# Tuning a Nanobody Against an Ada Metal-Binding Domain

The surface this nanobody covers is a greasy patch with an acidic rim. Leucines, prolines and a valine make up the patch; glutamates and aspartates on nearby helices and loops supply the charge, with an arginine or two among them. The target is a bacterial Ada metal-binding domain-containing protein.

Nobody measured any binding here: the structures and the outcomes alike are computed by a structure prediction model.

Target sequence: MKAWTLLGADGQTYPSPVPGLLGGHRKSRIYGRLDCPVALRAIARGGYVKERVFFLDEATARAAGYRPCARCMEEAYREWKVDLPCGGEFIR

Starting nanobody sequence: QVQLQESGGGLVQAGGSLRLSCAVSGITSSSYYSYWYRQAPGKQRELVAIISSYGNTNYADSAKGRFTISRDNTKNTVYLQMDNLKPEDTAVYYCNAYYRSTYYWGQGTQVTVSS

Predicted structure:
């Protein structure tokens, strides 16, 4: 049986029988769609890959303390930004 | 109130097909995640398929290639098309949604696959 390494709500990895739908960046604590153009450009440059994590879904990413990408998940970001942190620089 | 109602379950011979439907009410947008879980007698409930609010899908390995999750936004309904059914697919199937930080569950629909 194939297992996928995902990041859980507690910030620890776990084996999942279902692949993740979302990617995240461990250092910035931002999650987004796997096809996010910002993330894909960063992967192409080579440095981002080391920090990439994967989440089953949005619920898990939010519970793990990640916030939605303002670019590729605009509606989720709008809902989240009611409590916008200082220094958030993603497109509002 | 958000409510999810499954339908389309039943008895089918191995190799057959069923389509499950999950009618979603109380959510006025398409901005929710949808899931199909199943639970066989004596087993833990397992995730079978997921569709994001953006339409991206993933499947458990046991379902990949045989099952397809989809959404019709005009009917606010989520489907699970199940092809090439096997006796091991016998379970209660549950529709589940994640919307605005809350999970919602349906009551389940029985699928029984005879050999």
């Amino acid at each position: 049986m194939k297992a996928w390494t995902l990041l859980g709500a507690d910030g620890q990895t776990y084996p999942s029988p279902v692949p993740g739908l979302l990617g995240g960046h461990r250092k910035s604590r931002i999650y987004g769609r796997l096809d996010c153009p910002v993330a894909l450009r960063a992967i192409a440059r080579g440095g981002y890959v080391k920090e990439r994590v994967f989440f089953l879904d949005e619920a898990t990413a939010r519970a793990a303390g990640y916030r939605p990408c303002a670019r590729c998940m605009e509606e989720a970001y709008r809902e989240w930004k009611v409590d916008l942190p200082c220094g958030g620089e993603f497109i509002r | 109130q958000v409510q999810l109602q499954e339908s389309g379950g039943g008895l089918v011979q191995a190799g057959g097909s069923l389509r499950l439907s999950c009618a979603v009410s109380g959510i006025t947008s398409s901005s929710y995640y949808s899931y199909w879980y199943r639970q066989a007698p004596g087993k833990q409930r397992e995730l079978v398929a997921i569709i994001s609010s953006y339409g991206n899908t993933n499947y458990a390995d046991s379902a990949k290639g045989r099952f397809t999750i989809s959404r019709d936004n005009t009917k606010n309904t989520v489907y699970l098309q199940m092809d090439n059914l096997k006796p091991e697919d016998t379970a209660v199937y549950y529709c589940n949604a994640y919307y605005r930080s809350t999970y919602y569950w349906g009551q389940g629909t029985q699928v029984t696959v005879s050999s």

Numbering simply counts along each chain as shown, not by an antibody scheme.

In the starting model, binder residues Tyr33 and Ile50 pack on target Leu21, and Tyr33 also reaches target Asp57 and Glu58. Binder Tyr35 hydrogen-bonds to target Asp57. Binder Asn58 bonds to the backbone of target Pro19 and Gly20, Tyr54 lies against target Arg33 and Met73, and Tyr98 and Tyr103 both pack on target Ala59. Framework Leu47 covers target Val18 and Leu56.

Each step below changes the best design so far, called the reference. A change set is carried forward only if it is predicted to beat the reference.

## Step 1: Y33I + T57R + Y103N

I'd call Y33I + T57R + Y103N a clear loser for binding the target, as predicted. The model no longer settles on a reliable placement, so there are no new contacts to read. In the reference, Tyr33 spans target Leu21, Asp57 and Glu58, Tyr103 packs on target Ala59, and Thr57 only grazes Leu21. Losing two aromatic rings at once is a plausible cause, but the three changes can't be separated. The reference stays.

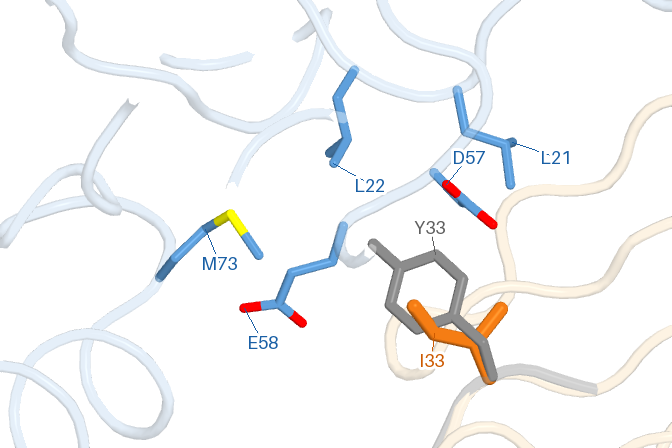
Y33I laid onto the reference pose, with the old side chain gray, the new one orange and target residues Leu21, Leu22, Asp57, Glu58 and Met73 blue. Dashes in these pictures mark polar contacts in a single prediction; the text goes by what most predictions agree on, which may be fewer bonds.

## Step 2: Y54F

Y54F on the target: a probable improvement, by prediction. This change stands alone, so the effect belongs to it. Tyr54, in CDR2, packs on target Arg33 and Met73; Phe54 packs on target Leu22 and Arg33. Dropping the hydroxyl leaves a less polar ring, which likely suits a leucine better. Y54F joins the reference.

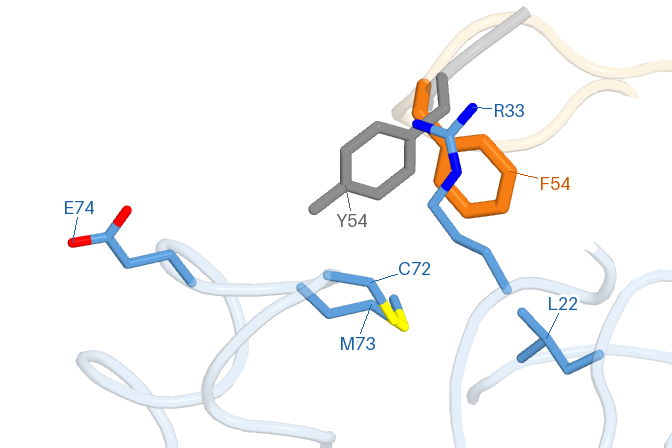
Y54F beside target residues Leu22, Arg33, Cys72, Met73 and Glu74.

## Step 3: Y33V + I50F + N58D

Here's my read on Y33V + I50F + N58D: probably a large loss in affinity. The predicted complex loses its definition. Tyr33 gives up its ring, Ile50 swaps a compact side chain on target Leu21 for a bulkier one, and Asn58, bonded to the backbone of target Pro19 and Gly20, becomes negatively charged. Any of these could hurt, and nothing here says which does. The reference stays.

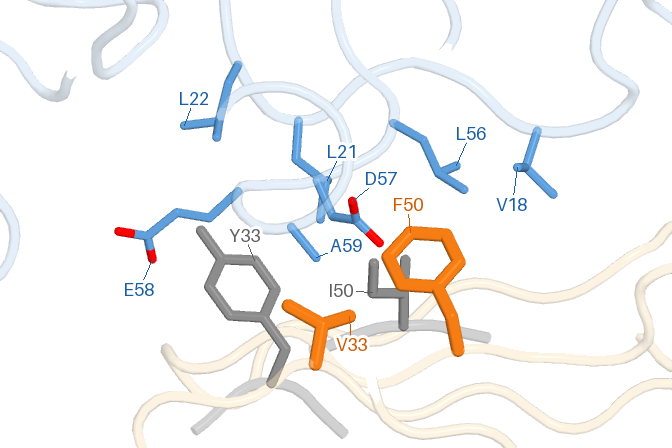
Y33V and I50F near target residues Val18, Leu21, Leu22, Leu56, Asp57, Glu58 and Ala59.

## Step 4: S52Y + Y59F + R100D

The binder bearing S52Y + Y59F + R100D is predicted to underperform the reference by a wide margin. Its pose can't be trusted. In the reference, Arg100 in CDR3 forms a salt bridge with target Glu79, while Ser52 and Tyr59 make only light contact, with Leu21 and with the Pro17 to Pro19 stretch. Aspartate at 100 puts negative charge near negative charge, a likely contributor to the loss. The reference stays.

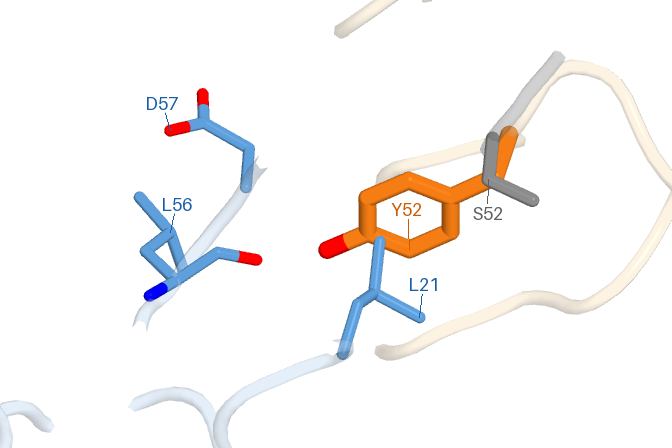
S52Y laid onto the reference pose, with target residues Leu21, Leu56 and Asp57.

## Step 5: Y35W + T57F + Y98H

Binder with Y35W + T57F + Y98H: a much weaker predicted hit than the reference. No dependable interface emerges. Tyr35 normally packs on and hydrogen-bonds to target Asp57, and Tyr98 packs on target Glu58 and Ala59; Thr57 has little to lose. Tryptophan is larger than tyrosine and lacks its hydroxyl, so the Asp57 contact may suffer, though the blame is shared. The reference stays.

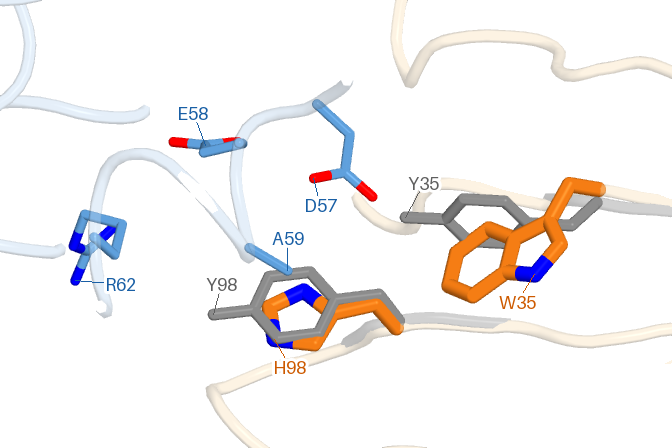
Y98H and Y35W laid onto the reference pose, with target residues Asp57, Glu58, Ala59 and Arg62.

## Step 6: F54I + T57F + N58W

Status of F54I + T57F + N58W: predicted affinity sharply diminished versus the reference. Again the model can't place the binder with confidence. Phe54 loses the ring that lies on target Leu22 and Arg33, and Asn58, tucked against Pro19 and Leu21, becomes a very large side chain. Crowding at 58 is a reasonable suspicion, not a demonstrated cause. The reference stays.

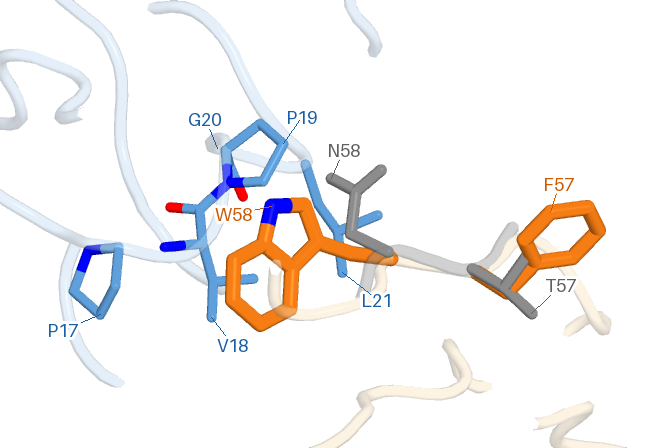
N58W and T57F laid onto the reference pose, with target residues Pro17, Val18, Pro19, Gly20 and Leu21.

## Step 7: Y35S + F54M + N58G

I'd call Y35S + F54M + N58G a loser for binding the target, with a large predicted drop. The binding mode becomes uncertain. Two aromatic side chains go, one serving target Asp57 and the other target Leu22 and Arg33, and Gly58 has no side chain to bond with the Pro19 and Gly20 backbone. So much contact surface vanishes together that no single change can be singled out. The reference stays.

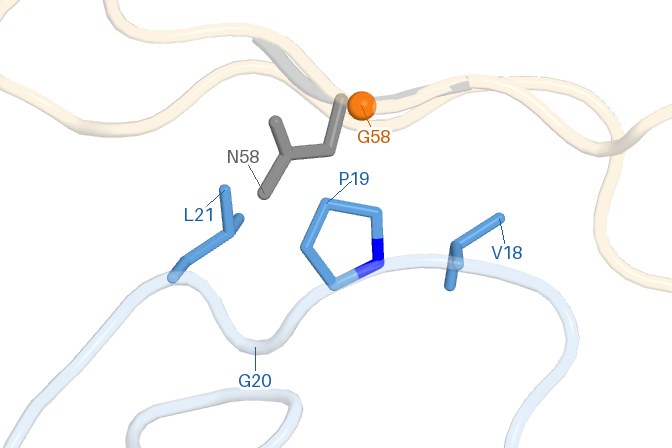
N58G beside target residues Val18, Pro19, Gly20 and Leu21.

## Step 8: I50L + T57I + N58S

I50L + T57I + N58S on the target: a probable wash, as modelled. Leu50 keeps Leu21 and adds target Leu56. Ile57 still only brushes Leu21. Ser58 keeps a hydrogen bond to the backbone of Pro19 but loses the one to Gly20, and Tyr33 stops packing on Leu21. Small gains and losses seem to cancel, which fits such similar side chains. With no advantage shown, the reference stays.

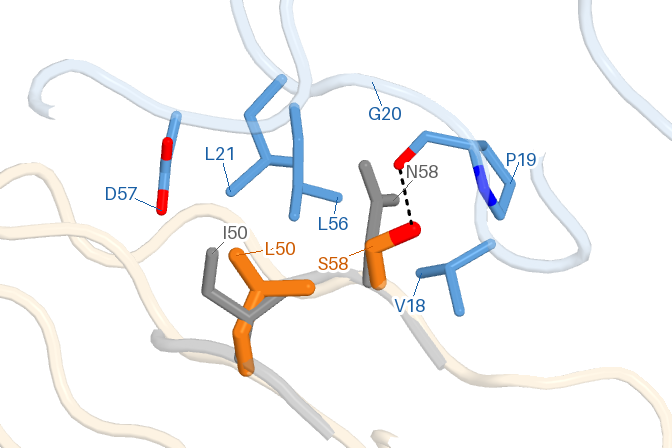
N58S and I50L beside target residues Val18, Pro19, Gly20, Leu21, Leu56 and Asp57.

## Step 9: N58L + Y98E + R100F

Here's my read on N58L + Y98E + R100F: probably a large loss in affinity. The model finds no pose it can stand behind. Glu98 would sit where Tyr98 meets target Glu58, and Phe100 can't make the salt bridge that Arg100 has with target Glu79. Both shifts work against an acidic surface, while Leu58 gives up polar bonding; their shares are unknown. The reference stays.

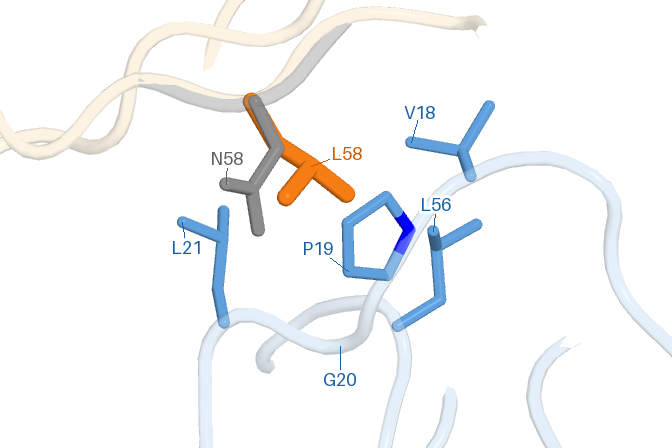
N58L laid onto the reference pose, with target residues Val18, Pro19, Gly20, Leu21 and Leu56.

## Step 10: Y33L + S52R + F54I

The binder bearing Y33L + S52R + F54I is expected to fall far short of the reference. Its interface can't be resolved reliably. Tyr33 and Phe54 both become aliphatic, and Ser52, which merely skims target Leu21, becomes a long charged residue. Losing both rings probably matters, but Arg52 may too. The reference stays.

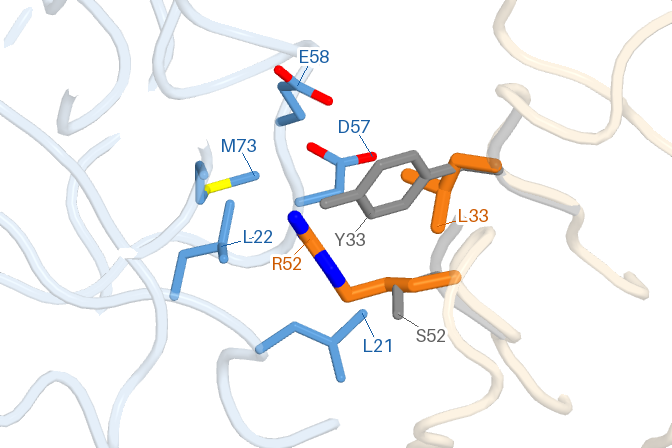
Y33L and S52R laid onto the reference pose, with target residues Leu21, Leu22, Asp57, Glu58 and Met73.

## Step 11: S31A + S52R + R100L

Binder with S31A + S52R + R100L: predicted to be a far weaker hit than the reference. Confidence in the complex disappears. Ser31 makes only slight contact with target Glu75 in the reference, so Ala31 gives up little there. Leu100 removes the charge that pairs with target Glu79, a more likely source of trouble, with Arg52 also under suspicion. The reference stays.

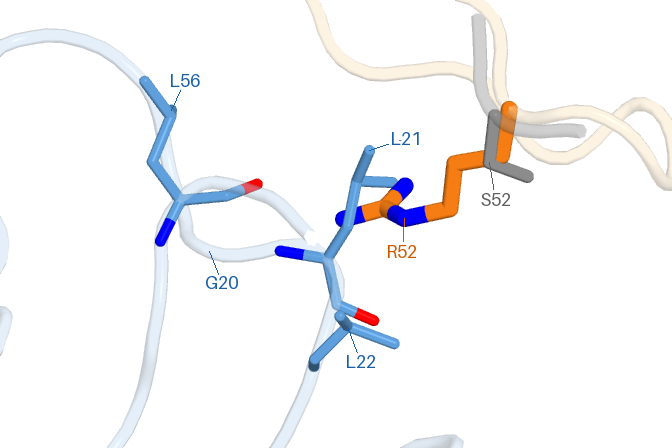
S52R laid onto the reference pose, with target residues Gly20, Leu21, Leu22 and Leu56.

## Step 12: Y33H + I50L + Y103G

Status of Y33H + I50L + Y103G: affinity much diminished versus the reference, by prediction. No firm pose survives. I50L also appears in the neutral set of step 8, so suspicion leans towards the other two: His33 is smaller and more polar than tyrosine, and Gly103 has nothing to lay on target Ala59. That remains an inference. The reference stays.

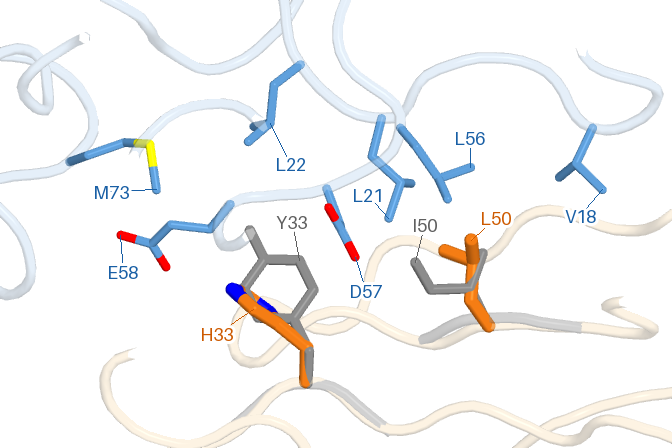
Y33H and I50L laid onto the reference pose, with target residues Val18, Leu21, Leu22, Leu56, Asp57, Glu58 and Met73.

## Step 13: Y33W + Y59S + S101T

I'd call Y33W + Y59S + S101T a winner for binding the target, as predicted. Trp33 keeps target Leu21, Asp57 and Glu58, adds Leu22, and gains a hydrogen bond to Glu58. Ile50, unchanged, now also packs on Leu56. Ser59 touches Pro17 to Pro19 as lightly as tyrosine did, and Thr101 just reaches Arg62 and Asp83. The larger ring at 33 is the likeliest help, though unproven alone. All three changes join the reference.

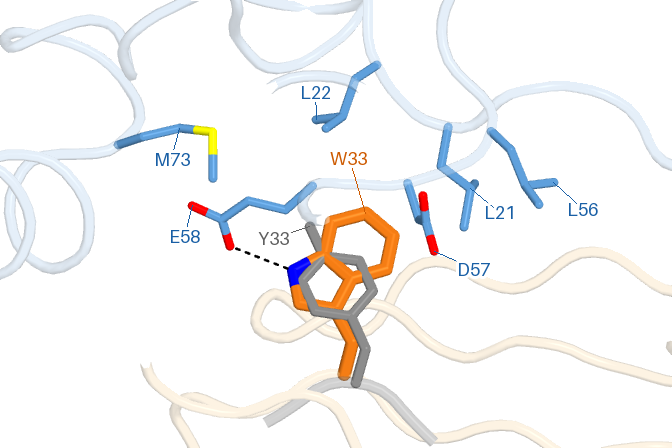
Y33W beside target residues Leu21, Leu22, Leu56, Asp57, Glu58 and Met73.

## Step 14: S29A + Y98F + Y99S

S29A + Y98F + Y99S on the target: a probable impairment, plain in the prediction but short of a collapse. Phe98 still packs on target Ala59 but no longer on Glu58. Positions 29 and 99 have no steady target contact before or after. Phenylalanine lacks tyrosine's polar hydroxyl, which may explain the lost Glu58 contact. The reference stays.

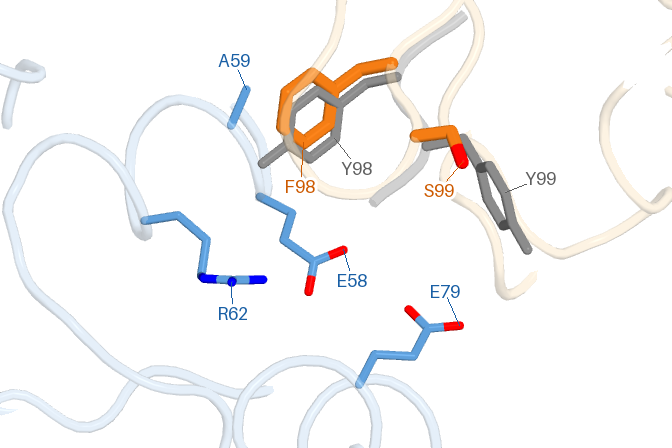
Y98F and Y99S beside target residues Glu58, Ala59, Arg62 and Glu79.

## Step 15: F54G + N58E + R100M

Here's my read on F54G + N58E + R100M: probably a heavy loss in affinity. The model can't fix the binder in place. Phe54 now covers target Leu22, Arg33 and Met73, and glycine offers nothing in return. Arg100, which packs on Glu79 and forms a salt bridge with Asp83, becomes uncharged, while Glu58 adds a negative charge. The causes stay entangled. The reference stays.

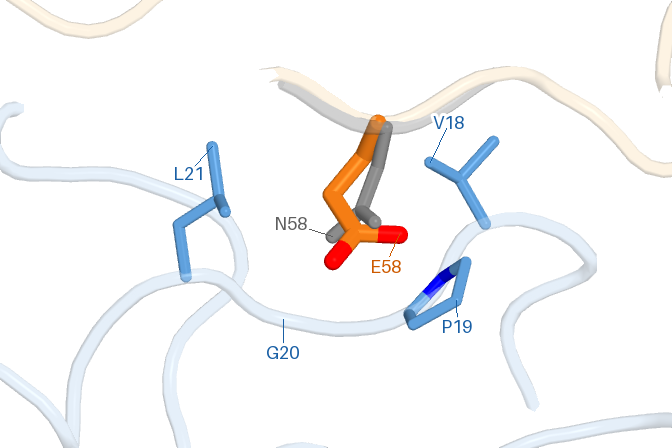
N58E laid onto the reference pose, with target residues Val18, Pro19, Gly20 and Leu21.

## Step 16: Y103F

The binder bearing Y103F is predicted to underperform the reference badly. This change is alone, so the drop is its own, and no trustworthy pose remains. Yet Tyr103 shows only packing on target Ala59, which phenylalanine might be expected to keep. The hydroxyl evidently matters to the prediction, but the contacts don't show why. The reference stays.

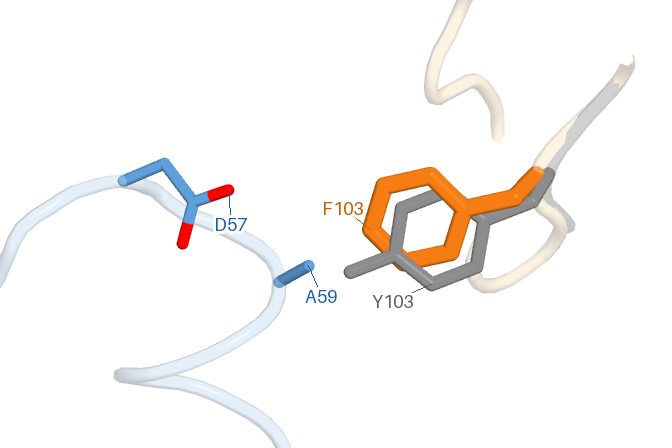
Y103F laid onto the reference pose, with target residues Asp57 and Ala59.

## Step 17: N56A + N58G + Y99R

Binder with N56A + N58G + Y99R: a stronger predicted hit than the reference. Ala56 packs on target Leu21, which Asn56 only grazed. Gly58 loses the backbone hydrogen bonds and keeps faint contact with Val18, Pro19 and Leu21. Arg99 forms a new salt bridge with Glu79, where Tyr99 had no steady contact. Opposite charges pairing is a likely benefit, but the credit is shared. All three changes join the reference.

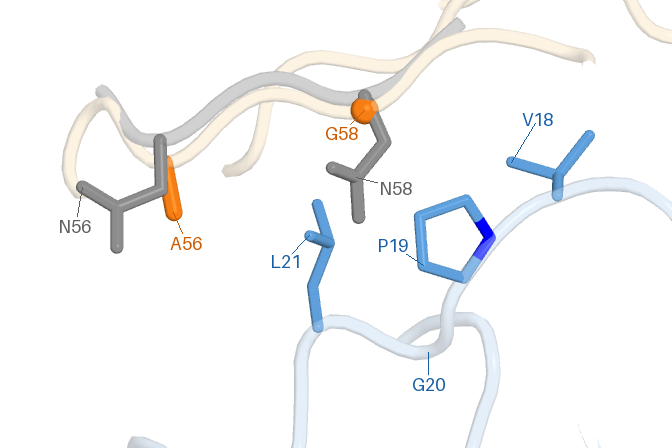
N58G and N56A beside target residues Val18, Pro19, Gly20 and Leu21.

## The best design

The step 17 binder is the overall best, predicted to be far better than the start. It carries Y33W + Y54F + N56A + N58G + Y59S + Y99R + S101T.

Final nanobody sequence: QVQLQESGGGLVQAGGSLRLSCAVSGITSSSYWSYWYRQAPGKQRELVAIISSFGATGSADSAKGRFTISRDNTKNTVYLQMDNLKPEDTAVYYCNAYRRTTYYWGQGTQVTVSS

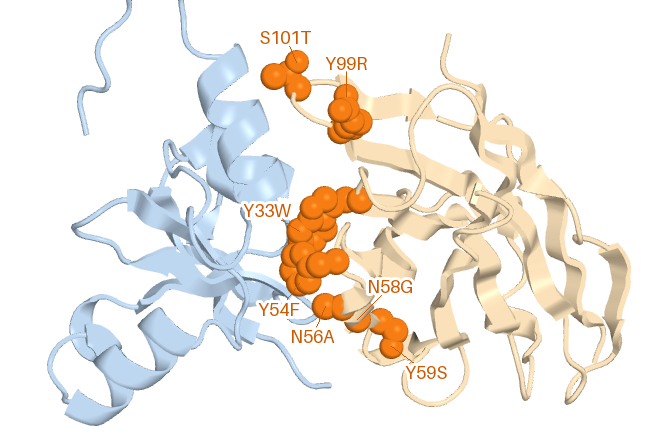
The whole final complex, target pale blue and binder pale orange, with side chains that differ from the start as orange spheres.

## What this target wants from a binder

The predictions favor broad aromatic side chains over the greasy patch. Position 33 does best as tryptophan, while every set with isoleucine, valine, leucine or histidine there collapses. Position 54 favors phenylalanine, the one gain here tested alone; sets with isoleucine, methionine or glycine fail. Tyr35, beside target Asp57, and Tyr98, on Glu58 and Ala59, are best kept, though their replacements were only tried in company. Tyr103 should stay tyrosine, since even phenylalanine is predicted to be costly.

The acidic rim favors positive charge. Arg100 faces target Glu79 and Asp83, and all four sets that replace it fail; Arg99 appears to add a useful partner for Glu79. Avoid acidic side chains in this region.

Near target Leu21, small is safer. Position 50 suits isoleucine and seems to accept leucine. Alanine fits at 56. At 58, serine is tolerated and glycine appears in the best design, so asparagine's hydrogen bonds look dispensable, while sets with acidic or bulky residues there fail. Serine at 52 is the prudent choice, as sets with tyrosine or arginine collapse. Where changes traveled together, treat these as leads to test one at a time.